# Shaping a nanobody interface against a Rhodococcus DUF3052 protein

Target, a DUF3052 domain-containing protein from Rhodococcus: MTDRQRPAPATGNRLGVHSDMLIAEFGYREDVDHELRGDIRELGGTTVTGDDLDGLADAALLWWRQPDGDLTDELLDAQTLLGPDGYVWLLTPKTGHDGFVDPSVIAEAAETAGMTLTATLDRPDWLGVRLSPPRHRA

Starting nanobody: QVQLVESGGGLVQAGGSLRLSCAASGSISSILLMGWYRQAPGKQRDFLAVIYSSGSTDYADSVKGRFTISRDNAKNTAYLQMNSLKVEDTAVYYCAALIAGPSFGFYWGQGTQVTVSS

Predicted complex (target, then binder):
């Protein structure tokens, strides 16, 4: 019922989720991409509310909407929770949806936070970008 | 470096059509999205249309049904077909692209003037 009844896990797998992966999640609300969250669970990942995290996470998942505050600050905060080789998946609403984020805001915030775009994810209602910190961050 | 070069702007009568082009050049490994924006004097820049690498498109309500975005991946070019133009469409039109890889960044064209006369 899991693999057979769902789209190929290539979309979820683009997040780089593997068994026992710990993911710090920020900005969860009812409008998130529930299929994507389901893919994370099916691949063996565990999401934990970022404010509840004790220790470091393998990745952060940040659902961010205009006007959720300062995106640069949110990216910097998420970075503090990452273990070695960790990254942030930033998810922002596409046009035609509440909280649309001008793609230029994403680019500016990532640059200011010192992060490099290393992958993308194109979901029906969400644009995903993977942002990696500088290599010398521990 | 990545550069975006727009063309196709000009003067057109209300009810007419124009086709804008935006060619991206330089060190491009992938174009995640291309989009069109416009800014009228004294106004904020407005989002108009986006086309994602998947081929999916989205439009601002104000232009849905009249404007069509498309892209030619072989030429790294986006197009905006503008039909049924109105005087209120008068603005500077900007192309934008989000680029991944060594040239990561959000890039803007210089803008092209579209003037719709009644």
């Amino acid at each position: 019922m899991t693999d057979r009844q769902r789209p190929a896990p290539a979309t979820g797998n683009r997040l780089g989720v593997h068994s026992d992966m710990l993911i710090a999640e920020f900005g969860y609300r009812e409008d998130v991409d529930h299929e994507l969250r389901g893919d994370i669970r099916e691949l063996g990942g565990t999401t934990v509310t970022g404010d509840d995290l004790d220790g470091l996470a393998d990745a952060a998942l940040l659902w961010w909407r205009q006007p959720d505050g300062d995106l640069t600050d949110e990216l910097l905060d998420a970075q503090t929770l990452l273990g070695p080789d960790g990254y942030v998946w930033l998810l922002t609403p596409k046009t035609g949806h509440d909280g649309f984020v001008d793609p230029s805001v994403i680019a500016e915030a990532a640059e200011t936070a010192g992060m490099t775009l290393t992958a993308t994810l194109d979901r029906p209602d969400w644009l995903g970008v993977r942002l990696s910190p500088p290599r010398h961050r521990a | 470096q990545v550069q975006l070069v727009e063309s196709g702007g000009g003067l057109v009568q209300a009810g007419g059509s124009l086709r804008l082009s935006c060619a991206a050049s330089g060190s491009i490994s992938s174009i995640l999205l291309m989009g069109w924006y416009r800014q009228a004097p004294g106004k904020q820049r407005d989002f108009l249309a986006v086309i994602y690498s998947s081929g999916s498109t989205d439009y601002a309500d104000s232009v849905k049904g009249r404007f069509t975005i498309s892209r030619d991946n072989a030429k790294n070019t986006a197009y905006l077909q503008m039909n049924s133009l109105k005087v209120e469409d008068t603005a500077v039109y900007y192309c934008a692209a989000l680029i991944a890889g060594p040239s990561f960044g959000f890039y803007w064209g210089q803008g092209t003037q579209v003037t719709v006369s009644s």

The target site combines a strand surface (T116 to D122, L127, V129), a helix (P103, S104, I106, A107) and loop residues (K94, T95, F100, D102). The binder meets it with all three CDR loops and with framework residues Y37 and F47. Numbering is sequential along each chain, not by an antibody scheme.

All structures here are computed rather than measured, as are the effects judged from their interfaces. Every substitution is in the binder, and each design is compared with the baseline, the best design so far.

## CDR3 and CDR2 at either side of the site

Binder F106 in CDR3 rests against target P103, S104 and A107. What does F106->H do?

Result: The design underperforms in silico. No reliable pose emerges, but histidine's smaller, more polar ring may cover this largely nonpolar patch less well.

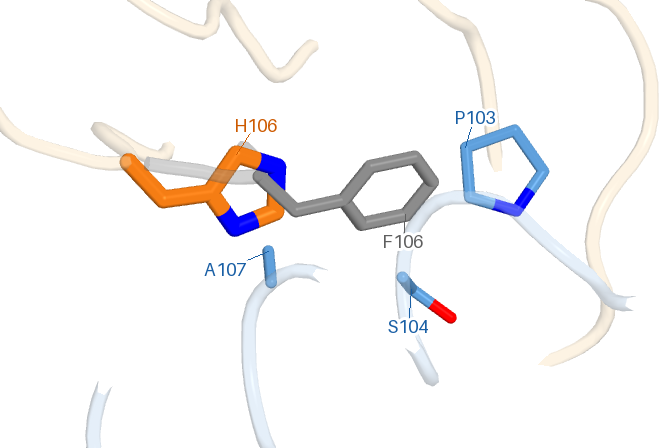
F106->H beside target P103, S104 and A107, with the old side chain gray, the new one orange and target residues blue. These views use one predicted model apiece and draw its polar contacts as dashes; the description keeps to bonds found in a majority of the models.

Binder Y52 in CDR2 lies against target K94, D122 and L127. How does Y52->K fare?

Result: Predicted binding is greatly reduced, and the binder cannot be placed with confidence. Lysine could pair with target D122, but repulsion from K94 and poorer packing on L127 plausibly outweigh that.

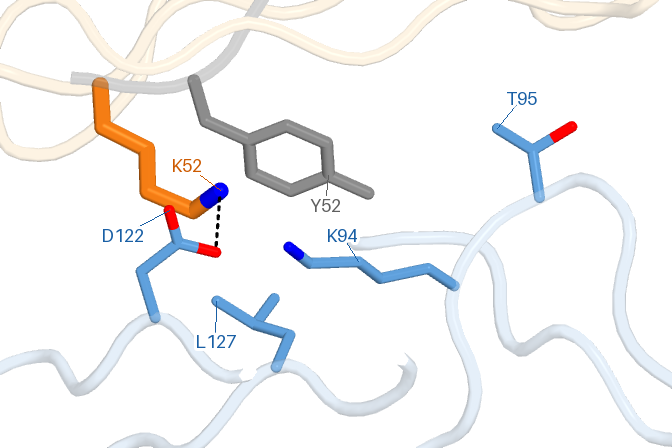
Y52->K with target K94, T95, D122 and L127.

What happens when F106->T puts a short, branched side chain in place of the ring on target P103, S104 and A107?

Result: The predicted effect is strongly negative. There is no dependable pose to inspect, though threonine is probably too small to span the helix surface.

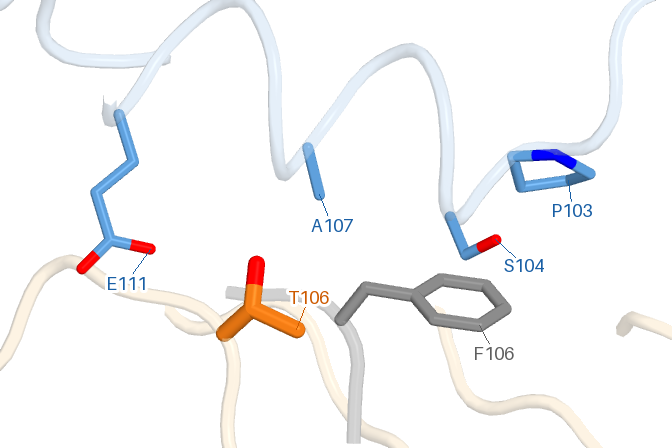
F106->T with target P103, S104, A107 and E111.

Binder S56 in CDR2 only grazes target D122. What follows from S56->R?

Result: The substitution is computed to be highly unfavorable, leaving the pose uncertain. Despite the nearby acid, arginine may be too bulky here or too close to target K94. The starting nanobody remains the baseline.

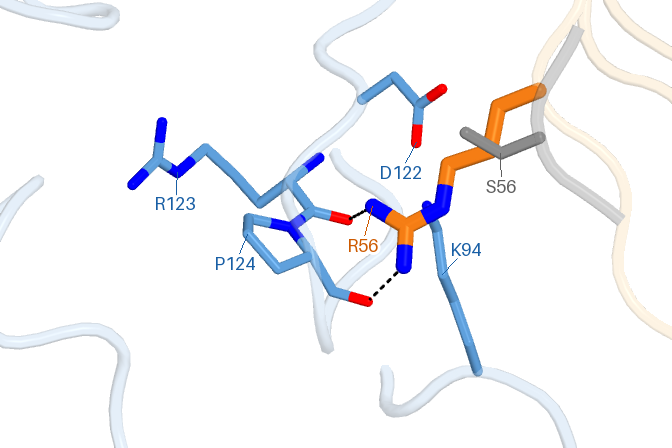
S56->R with target K94, D122, R123 and P124.

## Around target L117

Binder L32 in CDR1 contacts target L117 and T120. Does L32->M change anything?

Result: Predicted binding is essentially unchanged, so L32 stays. Methionine keeps those contacts and adds target A119, suggesting that either nonpolar side chain serves.

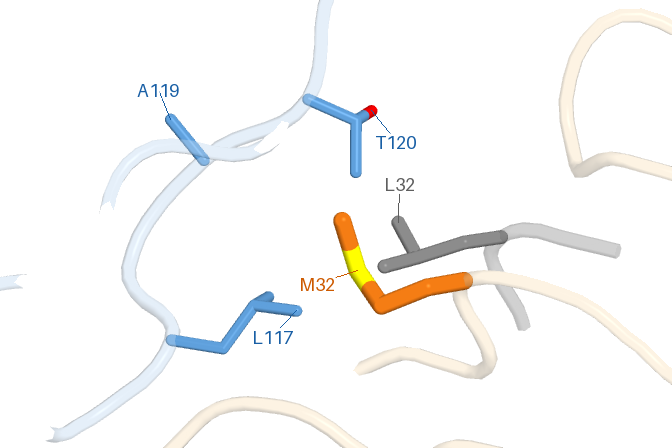
L32->M with target L117, A119 and T120.

Binder L98 in CDR3 makes only glancing contact with target A107. What is the effect of L98->M?

Result: This design outperforms the baseline in silico and replaces it. M98 settles against target L117, while binder L32 gains target A119 and binder F104 gains target T116. The flexible, unbranched methionine probably reaches a hydrophobic surface that leucine misses.

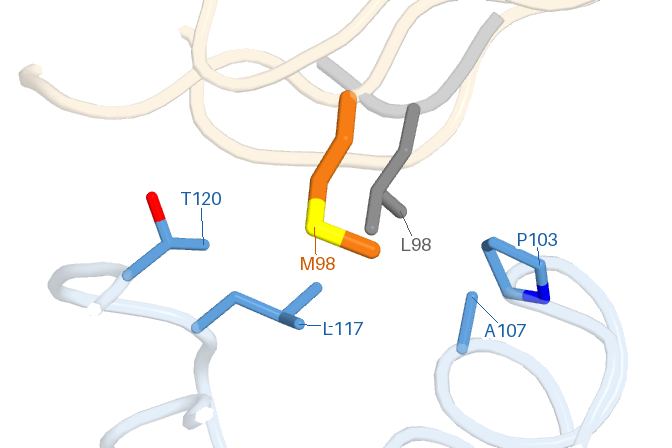
L98->M with target P103, A107, L117 and T120.

## Across the strands and helix

Binder S56 now hydrogen-bonds to target D122, and binder F106 still covers target P103, S104 and A107. How does S56->G + F106->Y compare?

Result: The modelled interaction gets stronger, and both substitutions are carried forward. Y106 keeps the helix contacts, G56 only brushes target D122, and binder L32 adds target T118. Tyrosine appears to preserve the aromatic cover, and glycine may relax the CDR2 turn, but neither can be credited alone.

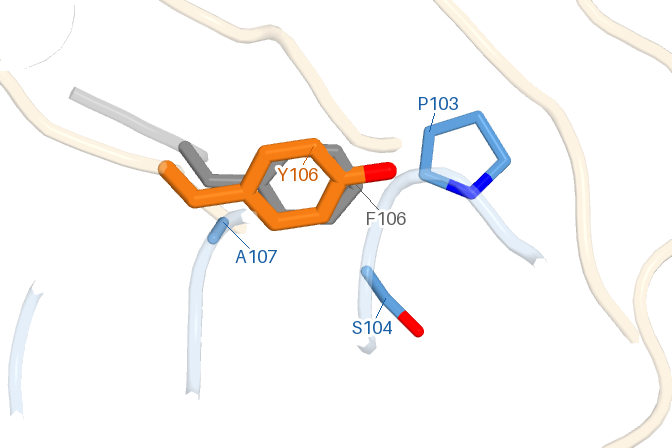
F106->Y with target P103, S104 and A107.

Binder Y52 contacts target K94, D122 and L127, binder S53 skims target T120, and binder F104 leans on target T116. What comes of Y52->L + S53->I + F104->K?

Result: Predicted binding is improved, and all three enter the baseline. L52 retains target D122 and L127, I53 still skims T120, and K104 remains against T116. Binder M98 gains target A107, but binder L32 loses its packing with T120, L33 its packing with P103, and S54 its hydrogen bond to D122. These contacts do not explain the gain or single out one substitution.

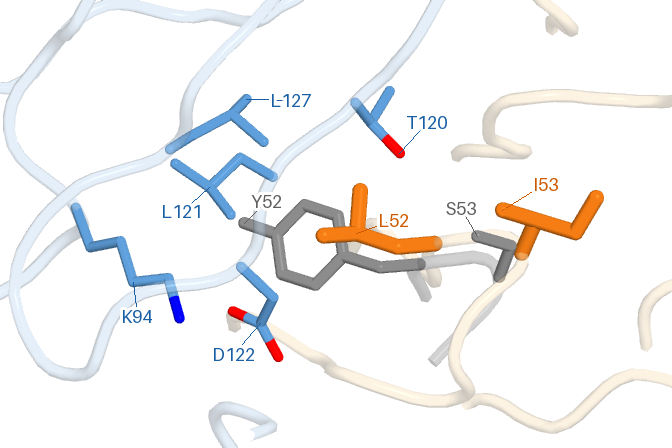
Y52->L + S53->I with target K94, T120, D122 and L127.

Binder L33 lightly touches target P103 and T120, binder G56 brushes target D122, and binder K104 rests on target T116. What does L33->I + G56->E + K104->R do?

Result: The design underperforms by a wide margin in silico and yields no trustworthy pose. Glutamate beside target D122 could bring crowding and repulsion, although the other substitutions may contribute.

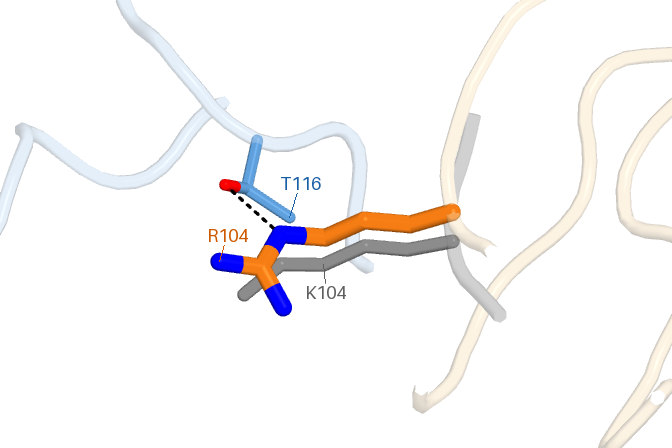
K104->R with target T116.

Binder L32 lies across target L117, T118 and A119, while binder L52 meets target D122 and L127. How does L32->H + L52->N fare?

Result: The modelled interaction gets much weaker. H32 hydrogen-bonds to the backbone of target L117 and keeps contact with L117 and T118, while N52 scarcely reaches T120 and D122. Binder L33 gains target T120, and binder M98 loses target P103. The new hydrogen bond apparently cannot repay the lost nonpolar packing.

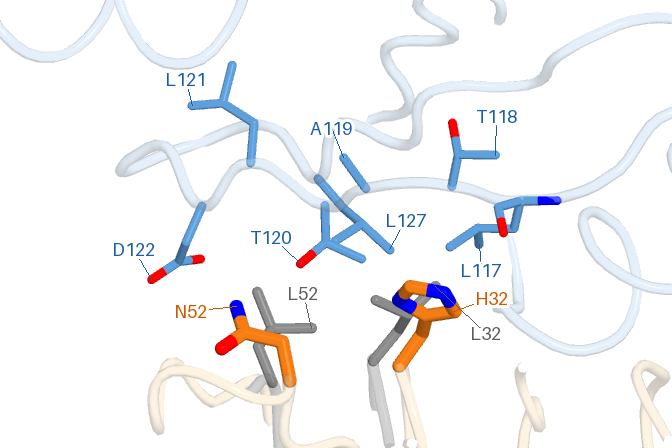
L32->H + L52->N with target L117 to D122 and L127.

Binder L32 covers target L117 to A119, the backbone of binder Y59 hydrogen-bonds to target T95, and binder Y106 sits on target S104 and A107. What follows from L32->R + Y59->H + Y106->N?

Result: The combination is computed to be strongly unfavorable. R32 contacts target L117 and hydrogen-bonds to the T118 backbone, H59 keeps the backbone bond to T95, and N106 retains only A107. Binder L52 gains target T120, while binder M98 loses target P103. Thinner packing on both strand and helix is a likely cause, though the individual effects cannot be separated.

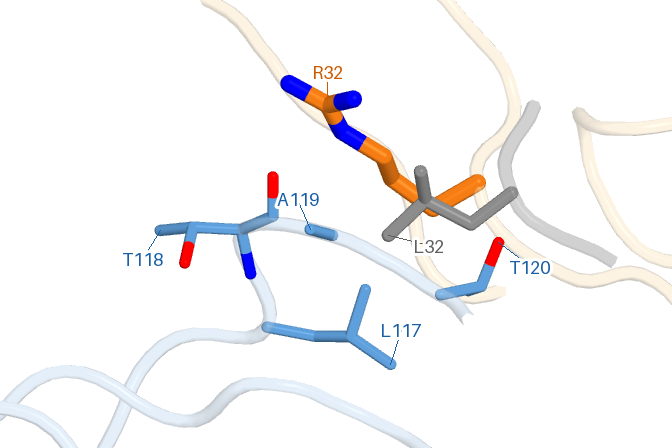
L32->R with target L117, T118, A119 and T120.

Binder L52 presses against target D122 and L127. What happens with its isomer, L52->I?

Result: The predicted effect is about neutral, and L52 is kept. Isoleucine holds target D122 and trades L127 for T120, so this position seems to accept more than one hydrophobic shape.

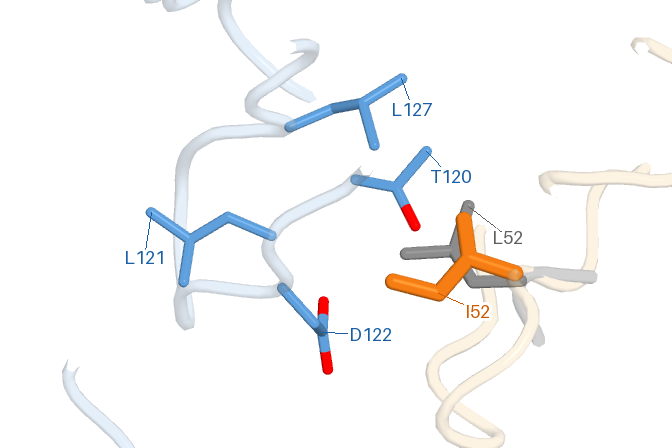
L52->I with target T120, L121, D122 and L127.

Binder D58 lies against target K94 and T95, hydrogen-bonding to the T95 backbone and side chain. With binder L52 on target D122 and L127, and binder Y106 on target S104 and A107, how does L52->I + D58->E + Y106->R compare?

Result: Predicted binding is sharply reduced, with no reliable pose. Since L52->I alone is neutral, suspicion falls on the other two. The longer glutamate may misalign the bonds to target T95, and arginine may be a poor replacement for a ring on the helix.

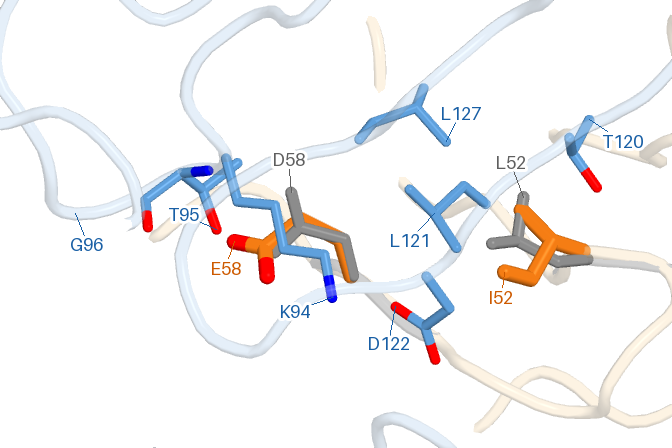
D58->E + L52->I laid onto the earlier design's pose, with target residues including K94, T95, D122 and L127.

## Loop residues at the rim

Binder S103 in CDR3 has no consistent contact with the target. What is the effect of S103->G?

Result: The predicted effect is positive, and this becomes the baseline. G103 makes no steady contact either, but binder G101 gains a backbone-to-backbone hydrogen bond with target L117. Binder L33 regains target P103, binder M98 trades target A107 for V129, and binder Y37 loses its packing and hydrogen bond with target S104. Glycine's backbone freedom probably lets CDR3 settle against the strand.

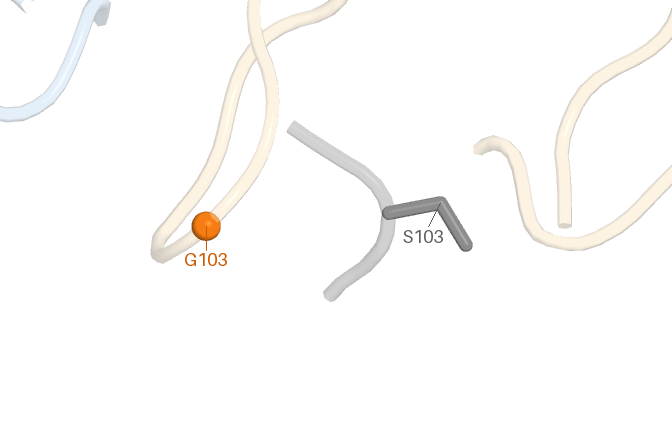
S103->G with the old binder laid onto the new pose and no target residue close enough to draw.

Binder T57 in CDR2 just reaches target K94. What does T57->S do?

Result: Predicted binding stays about the same, so T57 remains. Serine has no steady target contact, and binder M98 loses target V129. The threonine methyl group seems to matter little.

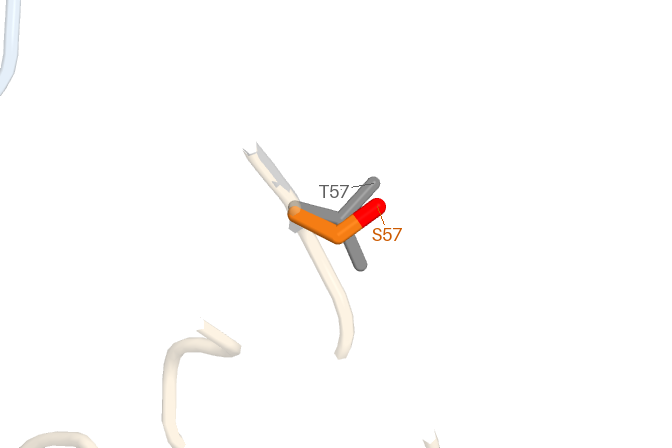
T57->S, with no target residue close enough to draw.

## The whole interface

The best design carries Y52->L + S53->I + S56->G + L98->M + S103->G + F104->K + F106->Y. It far outperforms the starting nanobody in silico, and its interface is predicted with confidence.

Final sequence: QVQLVESGGGLVQAGGSLRLSCAASGSISSILLMGWYRQAPGKQRDFLAVILISGGTDYADSVKGRFTISRDNAKNTAYLQMNSLKVEDTAVYYCAAMIAGPGKGYYWGQGTQVTVSS

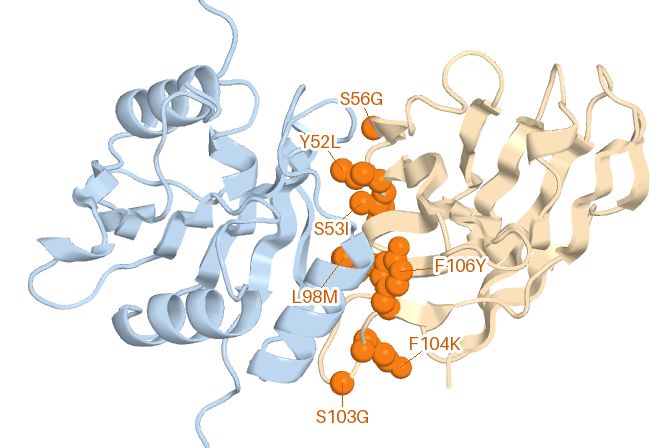
The final complex, with the target pale blue, the binder pale orange and side chains that differ from the start as orange spheres.

The predictions favor nonpolar side chains along the target's strands. Binder position 32 takes leucine or methionine against target L117 to T120, and position 52 takes leucine or isoleucine near target T120, D122 and L127. Methionine at binder 98 bridges helix and strands through target P103, I106, L117 and V129. On the helix, the models prefer phenylalanine or tyrosine at binder 106 over target P103, S104 and A107, with binder L33 also on P103.

Around this core, binder Y37 hydrogen-bonds to target D102, binder D58 and the Y59 backbone bond to target T95, and binder F47 covers target T95, F100 and P103, though none of these is tested alone. Glycine is favored at binder 103, probably because it helps binder G101 pair with the backbone of target L117.

The predictions argue against lysine at binder 52, arginine at 56, and histidine or threonine at 106. With less certainty, because the evidence comes from combined substitutions, they also discourage polar or charged residues at 32, asparagine at 52, glutamate at 56 or 58, and asparagine or arginine at 106.